# Substitutions in a nanobody designed against a 2Fe-2S protein

The target was a 2Fe-2S iron-sulfur cluster-binding protein from Hyphomicrobiales.

Target sequence: MSISSVSSRRRRSIDPDTKPFTLSLARSGAEIQVRAGQTMLAALQEGGIDIATSCCGGICGACKVGWIEGKPVHRDRILSPYERERYLMVCVAGSDAERLVLDL

Starting nanobody, numbered sequentially along the chain: QVQLQESGGGLVQAGGSLRLSCAASGSINYDYRWGWYRQAPGKQRELVAVIFYRFTRYADSVKGRFTISRDNAKNTVYLQMDSLRPEDTAVYYCNADRPGSPEDDYWGQGTQVTVSS

Computed backbone of the complex, before any changes:
Amino acid sequence: MSISSVSSRRRRSIDPDTKPFTLSLARSGAEIQVRAGQTMLAALQEGGIDIATSCCGGICGACKVGWIEGKPVHRDRILSPYERERYLMVCVAGSDAERLVLDL
Amino acid sequence: QVQLQESGGGLVQAGGSLRLSCAASGSINYDYRWGWYRQAPGKQRELVAVIFYRFTRYADSVKGRFTISRDNAKNTVYLQMDSLRPEDTAVYYCNADRPGSPEDDYWGQGTQVTVSS
Repeated sequence: MSISSVSSRRRRSIDPDTKPFTLSLARSGAEIQVRAGQTMLAALQEGGIDIATSCCGGICGACKVGWIEGKPVHRDRILSPYERERYLMVCVAGSDAERLVLDL
Repeated sequence: QVQLQESGGGLVQAGGSLRLSCAASGSINYDYRWGWYRQAPGKQRELVAVIFYRFTRYADSVKGRFTISRDNAKNTVYLQMDSLRPEDTAVYYCNADRPGSPEDDYWGQGTQVTVSS
């Protein structure tokens, strides 16, 4: 239970970044837990996955990763709608599903 | 250099079935991500299905009706399309790509699928 019980109730409803989810890495077979409030990039780095980074703000393209299954929430400023069907930016993207399969 | 060639398109009545094939020429192996996309007149190209290793993804509009599969020995990917509807009418494109290799993003020329009511 958080110190701010009221805040946790207010955040319960909609934000995918407040819910944990699992990254399944299709090439390696590894599974990595993304904690509530944690970025995919941070979770991948904790799991020992080396991801190219430059700006970490979703504008340079360095953290672009392919995805296969799931419902990603895209927060970058550079991918077209078409590209988002194939890629996401792990530094800023989230997930609306409990599991997201990455091309890693 | 890889070339992709789709086949199996045509005219079919609603409720019918078609099987699309996409054969690759050149060296392409199991670690490519394969996909089928479609574009109807006046619409943007959209994902239909993707296959990579043991994972697949389908557009919501085709789940339960379409099945993507791969024959590694023939270097070929298939799209089995069942319970076809007029809204499935489009040009269907095959794609194969490999992450980290921007030059390894190949597209076929497309095959027309027309579903009459």

All structures and binding outcomes were computational predictions, and none was measured.

(1) The first candidate carried R57T. In the binder's CDR2, Arg57 lay against target Trp67 and Ile68, hydrogen-bonded to the backbone of Ile68 and Glu85, and formed a salt bridge with Glu85. The substitution made the binder less sticky toward the target in the prediction. No reliable pose emerged, but threonine was probably too short to span these partners. The starting sequence remained the working design.

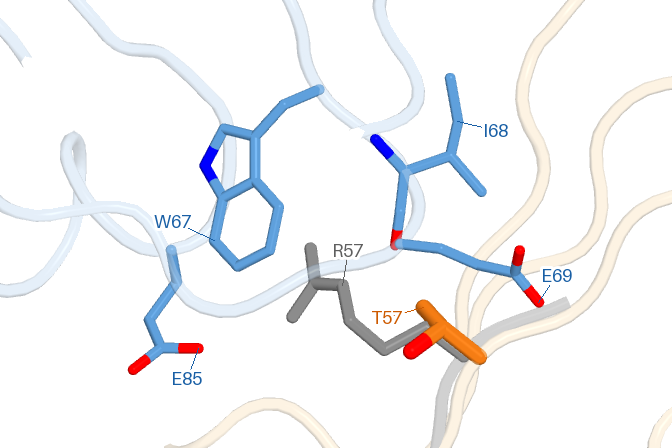
R57T laid onto the earlier design's pose near target Trp67, Ile68, Glu69 and Glu85, with the old side chain gray, the new one orange and the target blue. Each close-up shows one of several predicted models, with close polar atoms joined by dashes; the description keeps to bonds found in a majority of the models.

(2) F55P and R57G together changed Arg57 and its CDR2 neighbor Phe55, which rested on target Ala26, Ile68, Glu69 and Val101. Versus the working design, the pair was predicted to bind worse and was dropped. The candidate could not be placed with confidence. Lost side-chain contacts or altered loop geometry could have been responsible, and the two substitutions could not be judged separately.

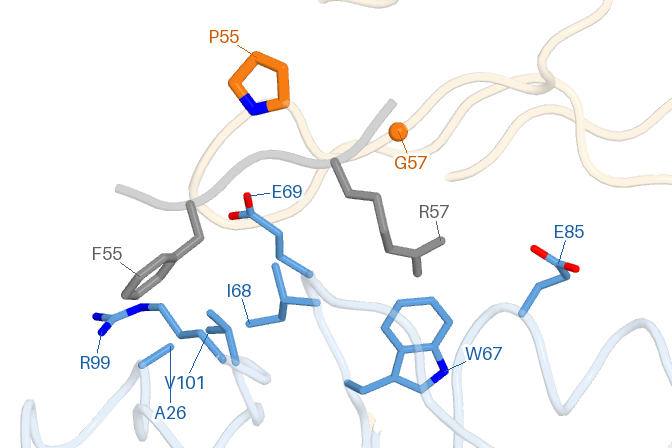
F55P and R57G near target Ala26, Trp67, Ile68, Glu69, Glu85 and Val101.

(3) D31H replaced a CDR1 aspartate that made a salt bridge and a backbone hydrogen bond with target Arg27. The computed verdict was detrimental, and the substitution was not kept. No dependable pose was obtained. A bulkier, mostly neutral histidine plausibly made a poorer partner for the arginine.

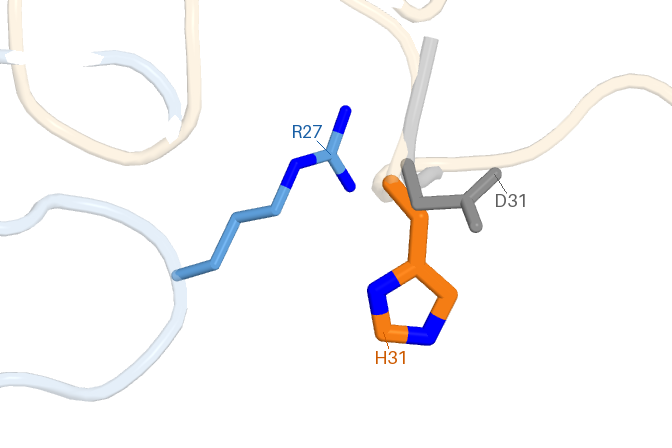
D31H beside target Arg27.

(4) P99G removed a CDR3 proline that touched target Arg27 and Asp103. It rendered the modelled binder stickier toward the target. Gly99 made a backbone hydrogen bond with Asp103, and binder Thr56 gained one with target Glu69. Glycine has the backbone NH that proline lacks, as well as more freedom to turn, which may have let the loop settle against Asp103. This candidate became the working design.

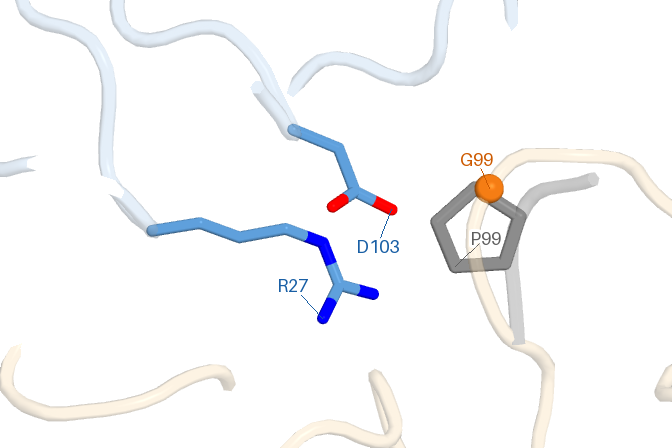
P99G near target Arg27 and Asp103.

(5) R57A cut back the arginine that linked target Trp67, Ile68 and Glu85. Versus the working design, predicted binding was far worse, so Arg57 stayed. The binder's placement was uncertain. A methyl group could supply neither the long packing surface nor the hydrogen-bond donors of arginine, a likely reason for the loss.

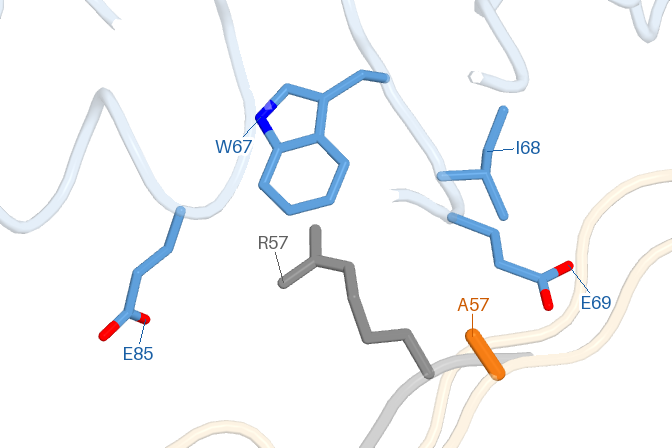
R57A near target Trp67, Ile68, Glu69 and Glu85.

(6) N95D put a negative charge on a CDR3 position whose asparagine hydrogen-bonded to target Arg86. The change was computed to be detrimental and was discarded. Asp95 formed a salt bridge with Arg86, but Gly99 lost its hydrogen bond to target Asp103, from which binder Asp97 also moved away. Arg86 already paired with binder Asp97 and Asp105, so a third carboxylate may have crowded the site with charge and shifted the loop.

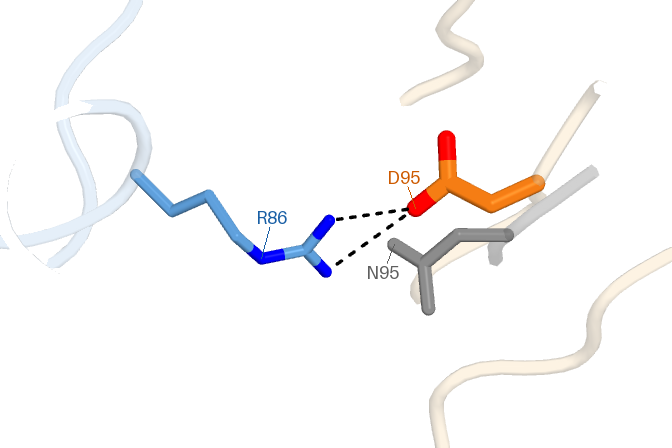
N95D beside target Arg86.

(7) R33Y replaced a CDR1 arginine that hydrogen-bonded to the backbone of target Trp67 and Arg86 and lay against Arg86 despite their like charges. The binder was predicted to be much less sticky, and the working design stood. No trustworthy pose resulted. A rigid tyrosine with one hydroxyl presumably could not reproduce the bonds made by the guanidinium group.

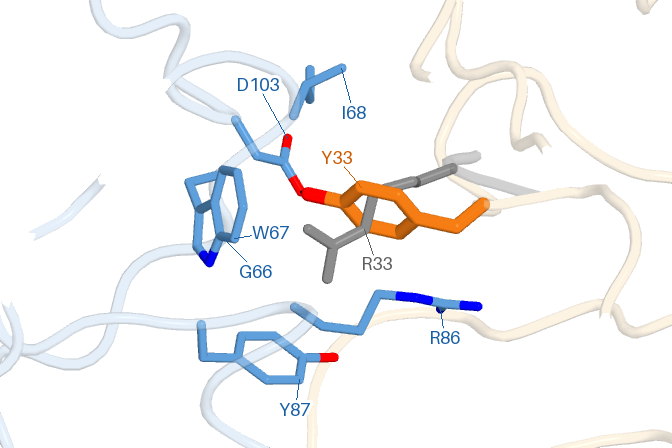
R33Y near target Gly66, Trp67, Ile68, Arg86, Tyr87 and Asp103.

(8) R33G and F55Y removed the side chain that reached the backbone of target Trp67 and Arg86, and added a hydroxyl to the ring lying on Ala26, Ile68, Glu69 and Val101. This candidate was expected to bind far worse than the working design and was set aside. Its pose was unresolved. Losing Arg33 was a plausible cause, given candidate 7, although this pair did not isolate it.

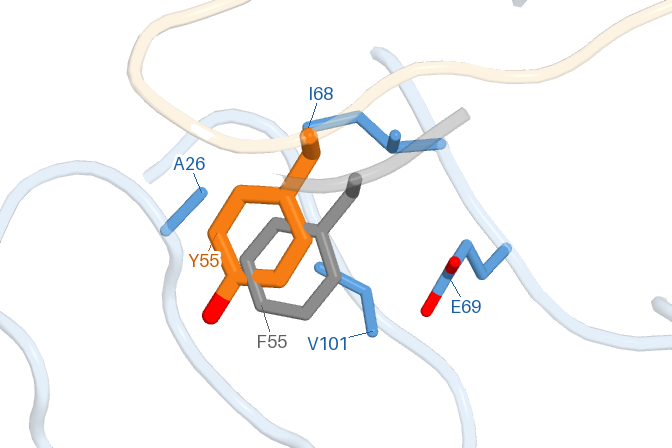
F55Y near target Ala26, Ile68, Glu69 and Val101.

(9) F55V exchanged the ring covering target Ala26, Ile68, Glu69 and Val101 for a small branched side chain. The predicted effect was detrimental, and Phe55 was retained. Val55 kept three of those partners but no longer reached Ala26. Binder Thr56 lost its hydrogen bond to Glu69, and binder Arg98 came near the like-charged target Arg27. Valine appeared too small to cover the patch.

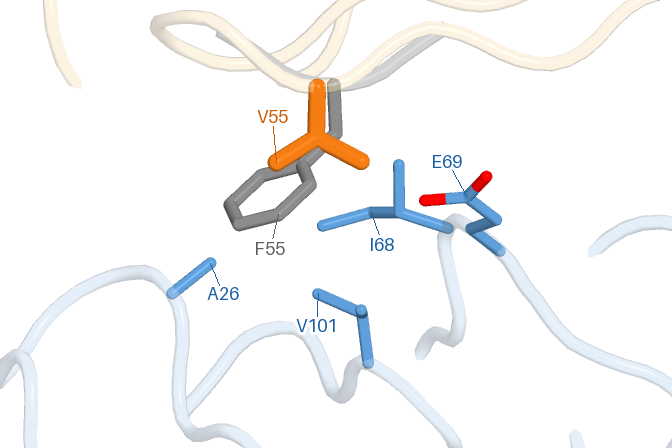
F55V near target Ala26, Ile68, Glu69 and Val101.

(10) F55R and R57M changed both the ring on the target's Ala26–Val101 patch and the arginine bonded to target Ile68 and Glu85. The pair left the modelled binder much less sticky and was not adopted. No convincing pose was found. Methionine lacked arginine's hydrogen-bond donors, while Arg55 brought charge to a largely nonpolar patch, and either could have contributed.

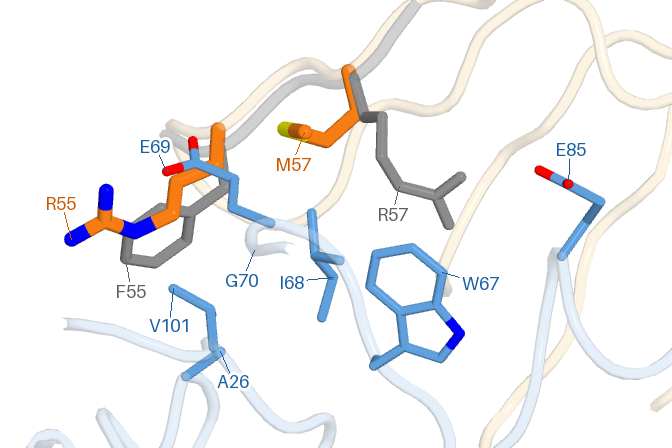
F55R and R57M laid onto the earlier design's pose near target Ala26, Trp67, Ile68, Glu69, Glu85 and Val101.

(11) D31T and F55A replaced the acidic partner of target Arg27 and the ring resting on Ala26, Ile68, Glu69 and Val101. Versus the working design, computed binding was worse, and neither was kept. Thr31 preserved the backbone hydrogen bond to Arg27 but not the salt bridge, and Ala55 touched only Ile68. Binder Arg33 gained contact with Ile68, while the Thr56 bond to Glu69 disappeared. Both the lost charge pair and the reduced packing may have mattered.

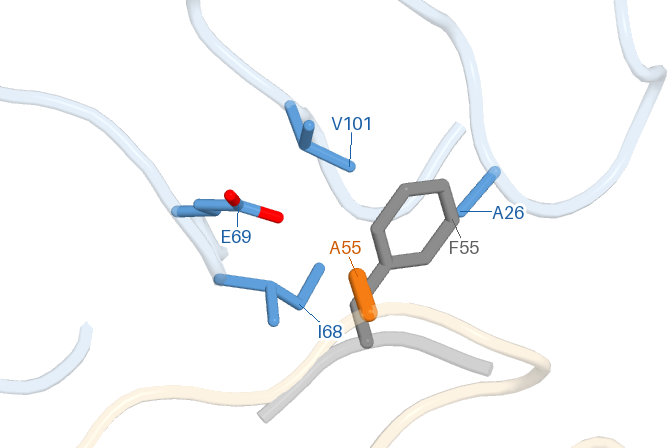
F55A near target Ala26, Ile68, Glu69 and Val101.

(12) Y53F and F55L altered two CDR2 rings: Tyr53, which lay on target Ala26 and Arg27, and Phe55, which spanned Ala26, Ile68, Glu69 and Val101. The computed verdict was detrimental, leaving the working design unchanged. Phe53 only grazed Ala26, and Leu55 contacted Ile68 alone. Binder Phe52 lost contact with target Asp103, and Thr56 lost its bond to Glu69. The whole loop seemed less well seated, though neither substitution could be singled out.

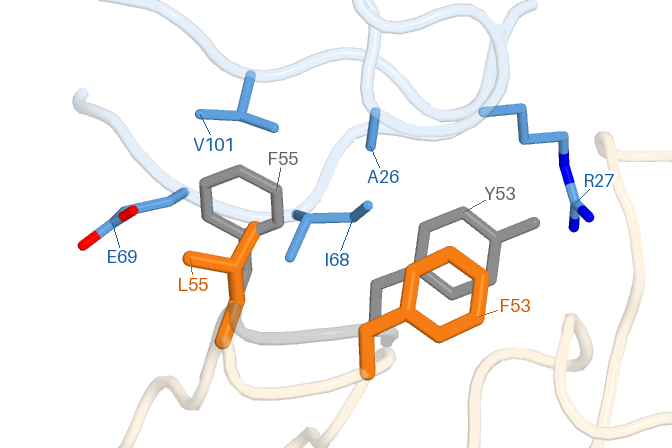
Y53F and F55L near target Ala26, Arg27, Ile68, Glu69 and Val101.

(13) F52E replaced a CDR2 phenylalanine nestled among target Ala26, Arg27, Ile68 and Asp103. It made the binder far less sticky in the prediction and was rejected. The pose was too uncertain to read. Although Arg27 offered a possible charge partner, a carboxylate was probably ill suited to nonpolar Ala26 and Ile68 and repelled by Asp103.

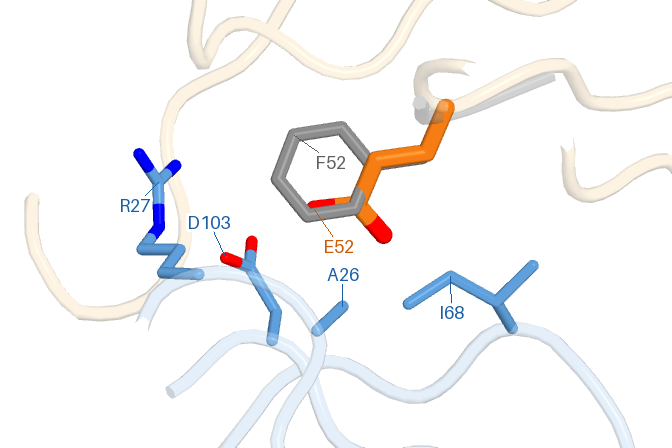
F52E laid onto the earlier design's pose near target Ala26, Arg27, Ile68 and Asp103.

(14) R57D reversed the charge of the residue that contacted target Trp67, Ile68 and Glu85. Predicted binding was far worse than for the working design, which was kept. Again no reliable pose emerged. Aspartate would have faced Glu85 with a like charge, but neutral replacements had also fared poorly, suggesting that arginine's reach and hydrogen bonding mattered too.

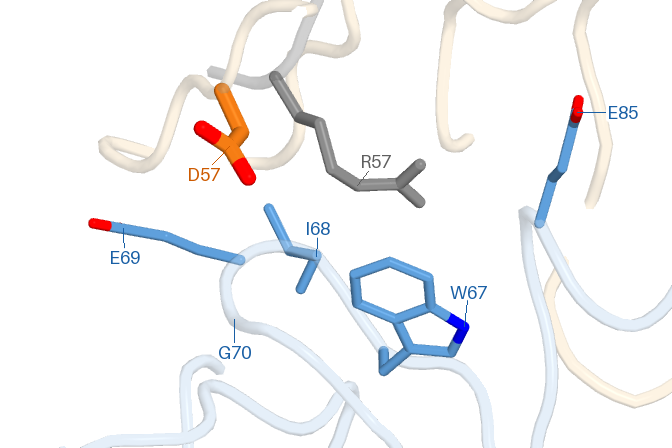
R57D near target Trp67, Ile68, Glu69 and Glu85.

(15) T56S and R98Y changed a CDR2 threonine with a backbone hydrogen bond to target Glu69 and a CDR3 arginine that only brushed target Arg27. The computed verdict was strongly beneficial. Ser56 kept the bond, and Tyr98 lay against Arg27. Binder Arg33 traded its bonds to the Trp67 and Arg86 backbone for contact with Ile68 and a salt bridge with Asp103, while binder Asp97 moved away from Asp103. An aromatic ring plausibly suited Arg27 better than another positive charge, but neither substitution was tested alone. Both entered the working design.

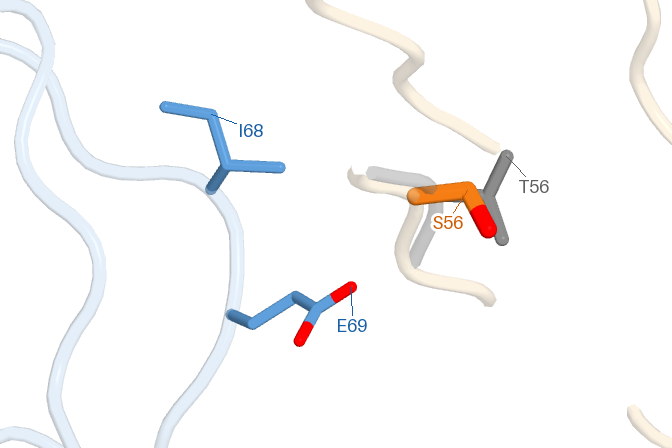
T56S near target Ile68 and Glu69.

(16) F55Y, this time alone, added a hydroxyl to the ring on target Ala26, Ile68, Glu69 and Val101. The modelled binder was about as sticky as before, and Phe55 stayed. Tyr55 kept the same partners, although binder Tyr53 lost contact with Ala26. The ring therefore seemed to be the useful feature. This tolerance also pointed toward R33G as the problem in candidate 8, albeit in a different background.

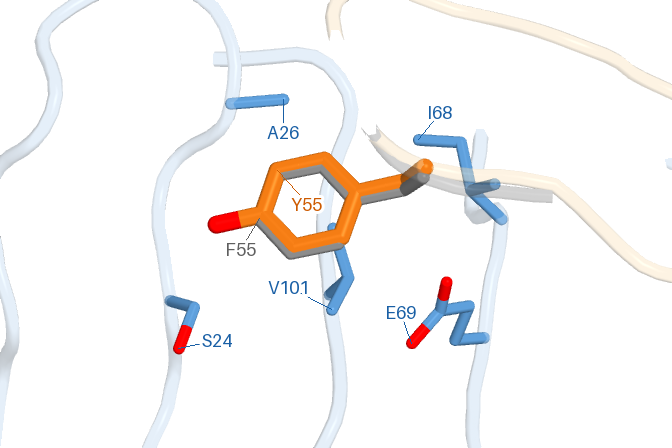
F55Y near target Ser24, Ala26, Ile68, Glu69 and Val101.

(17) F52L placed a smaller nonpolar side chain where phenylalanine met target Ala26, Arg27, Ile68 and Asp103. Versus the working design, it was predicted to bind better and was carried forward. Leu52 retained all these partners. Binder Arg33 gave up its salt bridge with Asp103, regained its bonds to the Trp67 and Arg86 backbone, and again rested on Arg86. Leucine may have filled the site while leaving Arg33 more room.

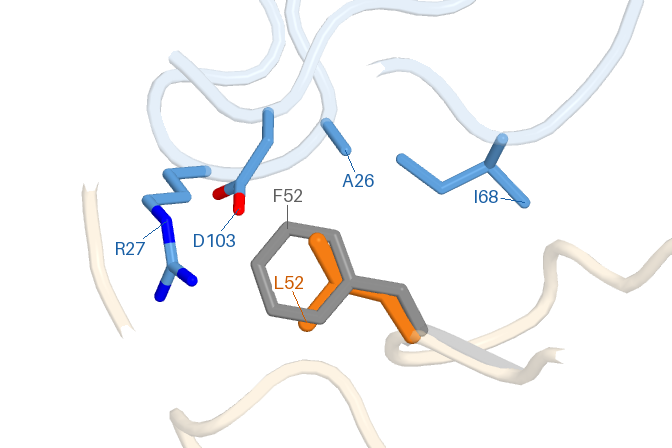
F52L near target Ala26, Arg27, Ile68 and Asp103.

Candidate 17, carrying F52L, T56S, R98Y and P99G, was the best overall. It had a confidently modelled interface and was predicted to bind far better than the starting nanobody.

Final sequence: QVQLQESGGGLVQAGGSLRLSCAASGSINYDYRWGWYRQAPGKQRELVAVILYRFSRYADSVKGRFTISRDNAKNTVYLQMDSLRPEDTAVYYCNADYGGSPEDDYWGQGTQVTVSS

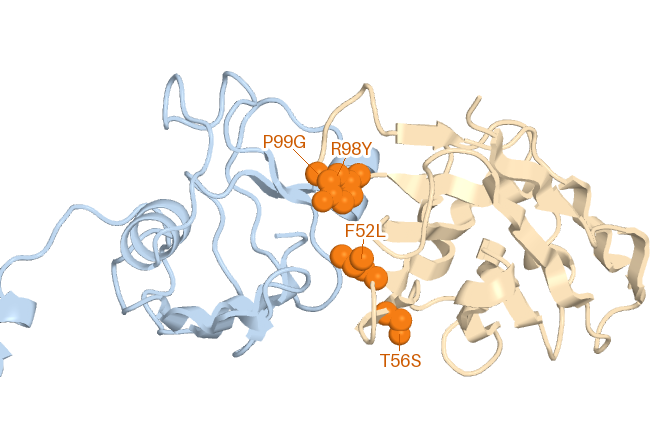
The final complex, with the target pale blue, the binder pale orange and side chains that differ from the start shown as orange spheres.

The predictions favored arginine at binder positions 33 and 57, where long side chains donated hydrogen bonds to the target backbone at Trp67, Ile68, Glu85 and Arg86. Every candidate that replaced either lost a reliable pose. The target surface around Ala26, Ile68 and Val101 favored a nonpolar residue at binder position 52, leucine over phenylalanine, and an aromatic ring at 55. Target Arg27 was met by binder Asp31, Tyr53 and Tyr98, the last favored together with Ser56, and glycine was preferred to proline at 99. The salt bridges of Asp31 and Arg57 and the Gly99 hydrogen bond were absent from the final model, so those bonds alone may not explain the preferences.

Target Arg86 was held by binder Asp97, Asp105, Tyr37 and a neutral Asn95. Framework Tyr37, Arg45 and Trp107 covered target Tyr82, though none of these three was varied. The predictions argued against replacing either key arginine, shrinking the ring at 55, placing histidine at 31, or adding negative charge at 52, 57 or 95, even where it offered a new salt bridge.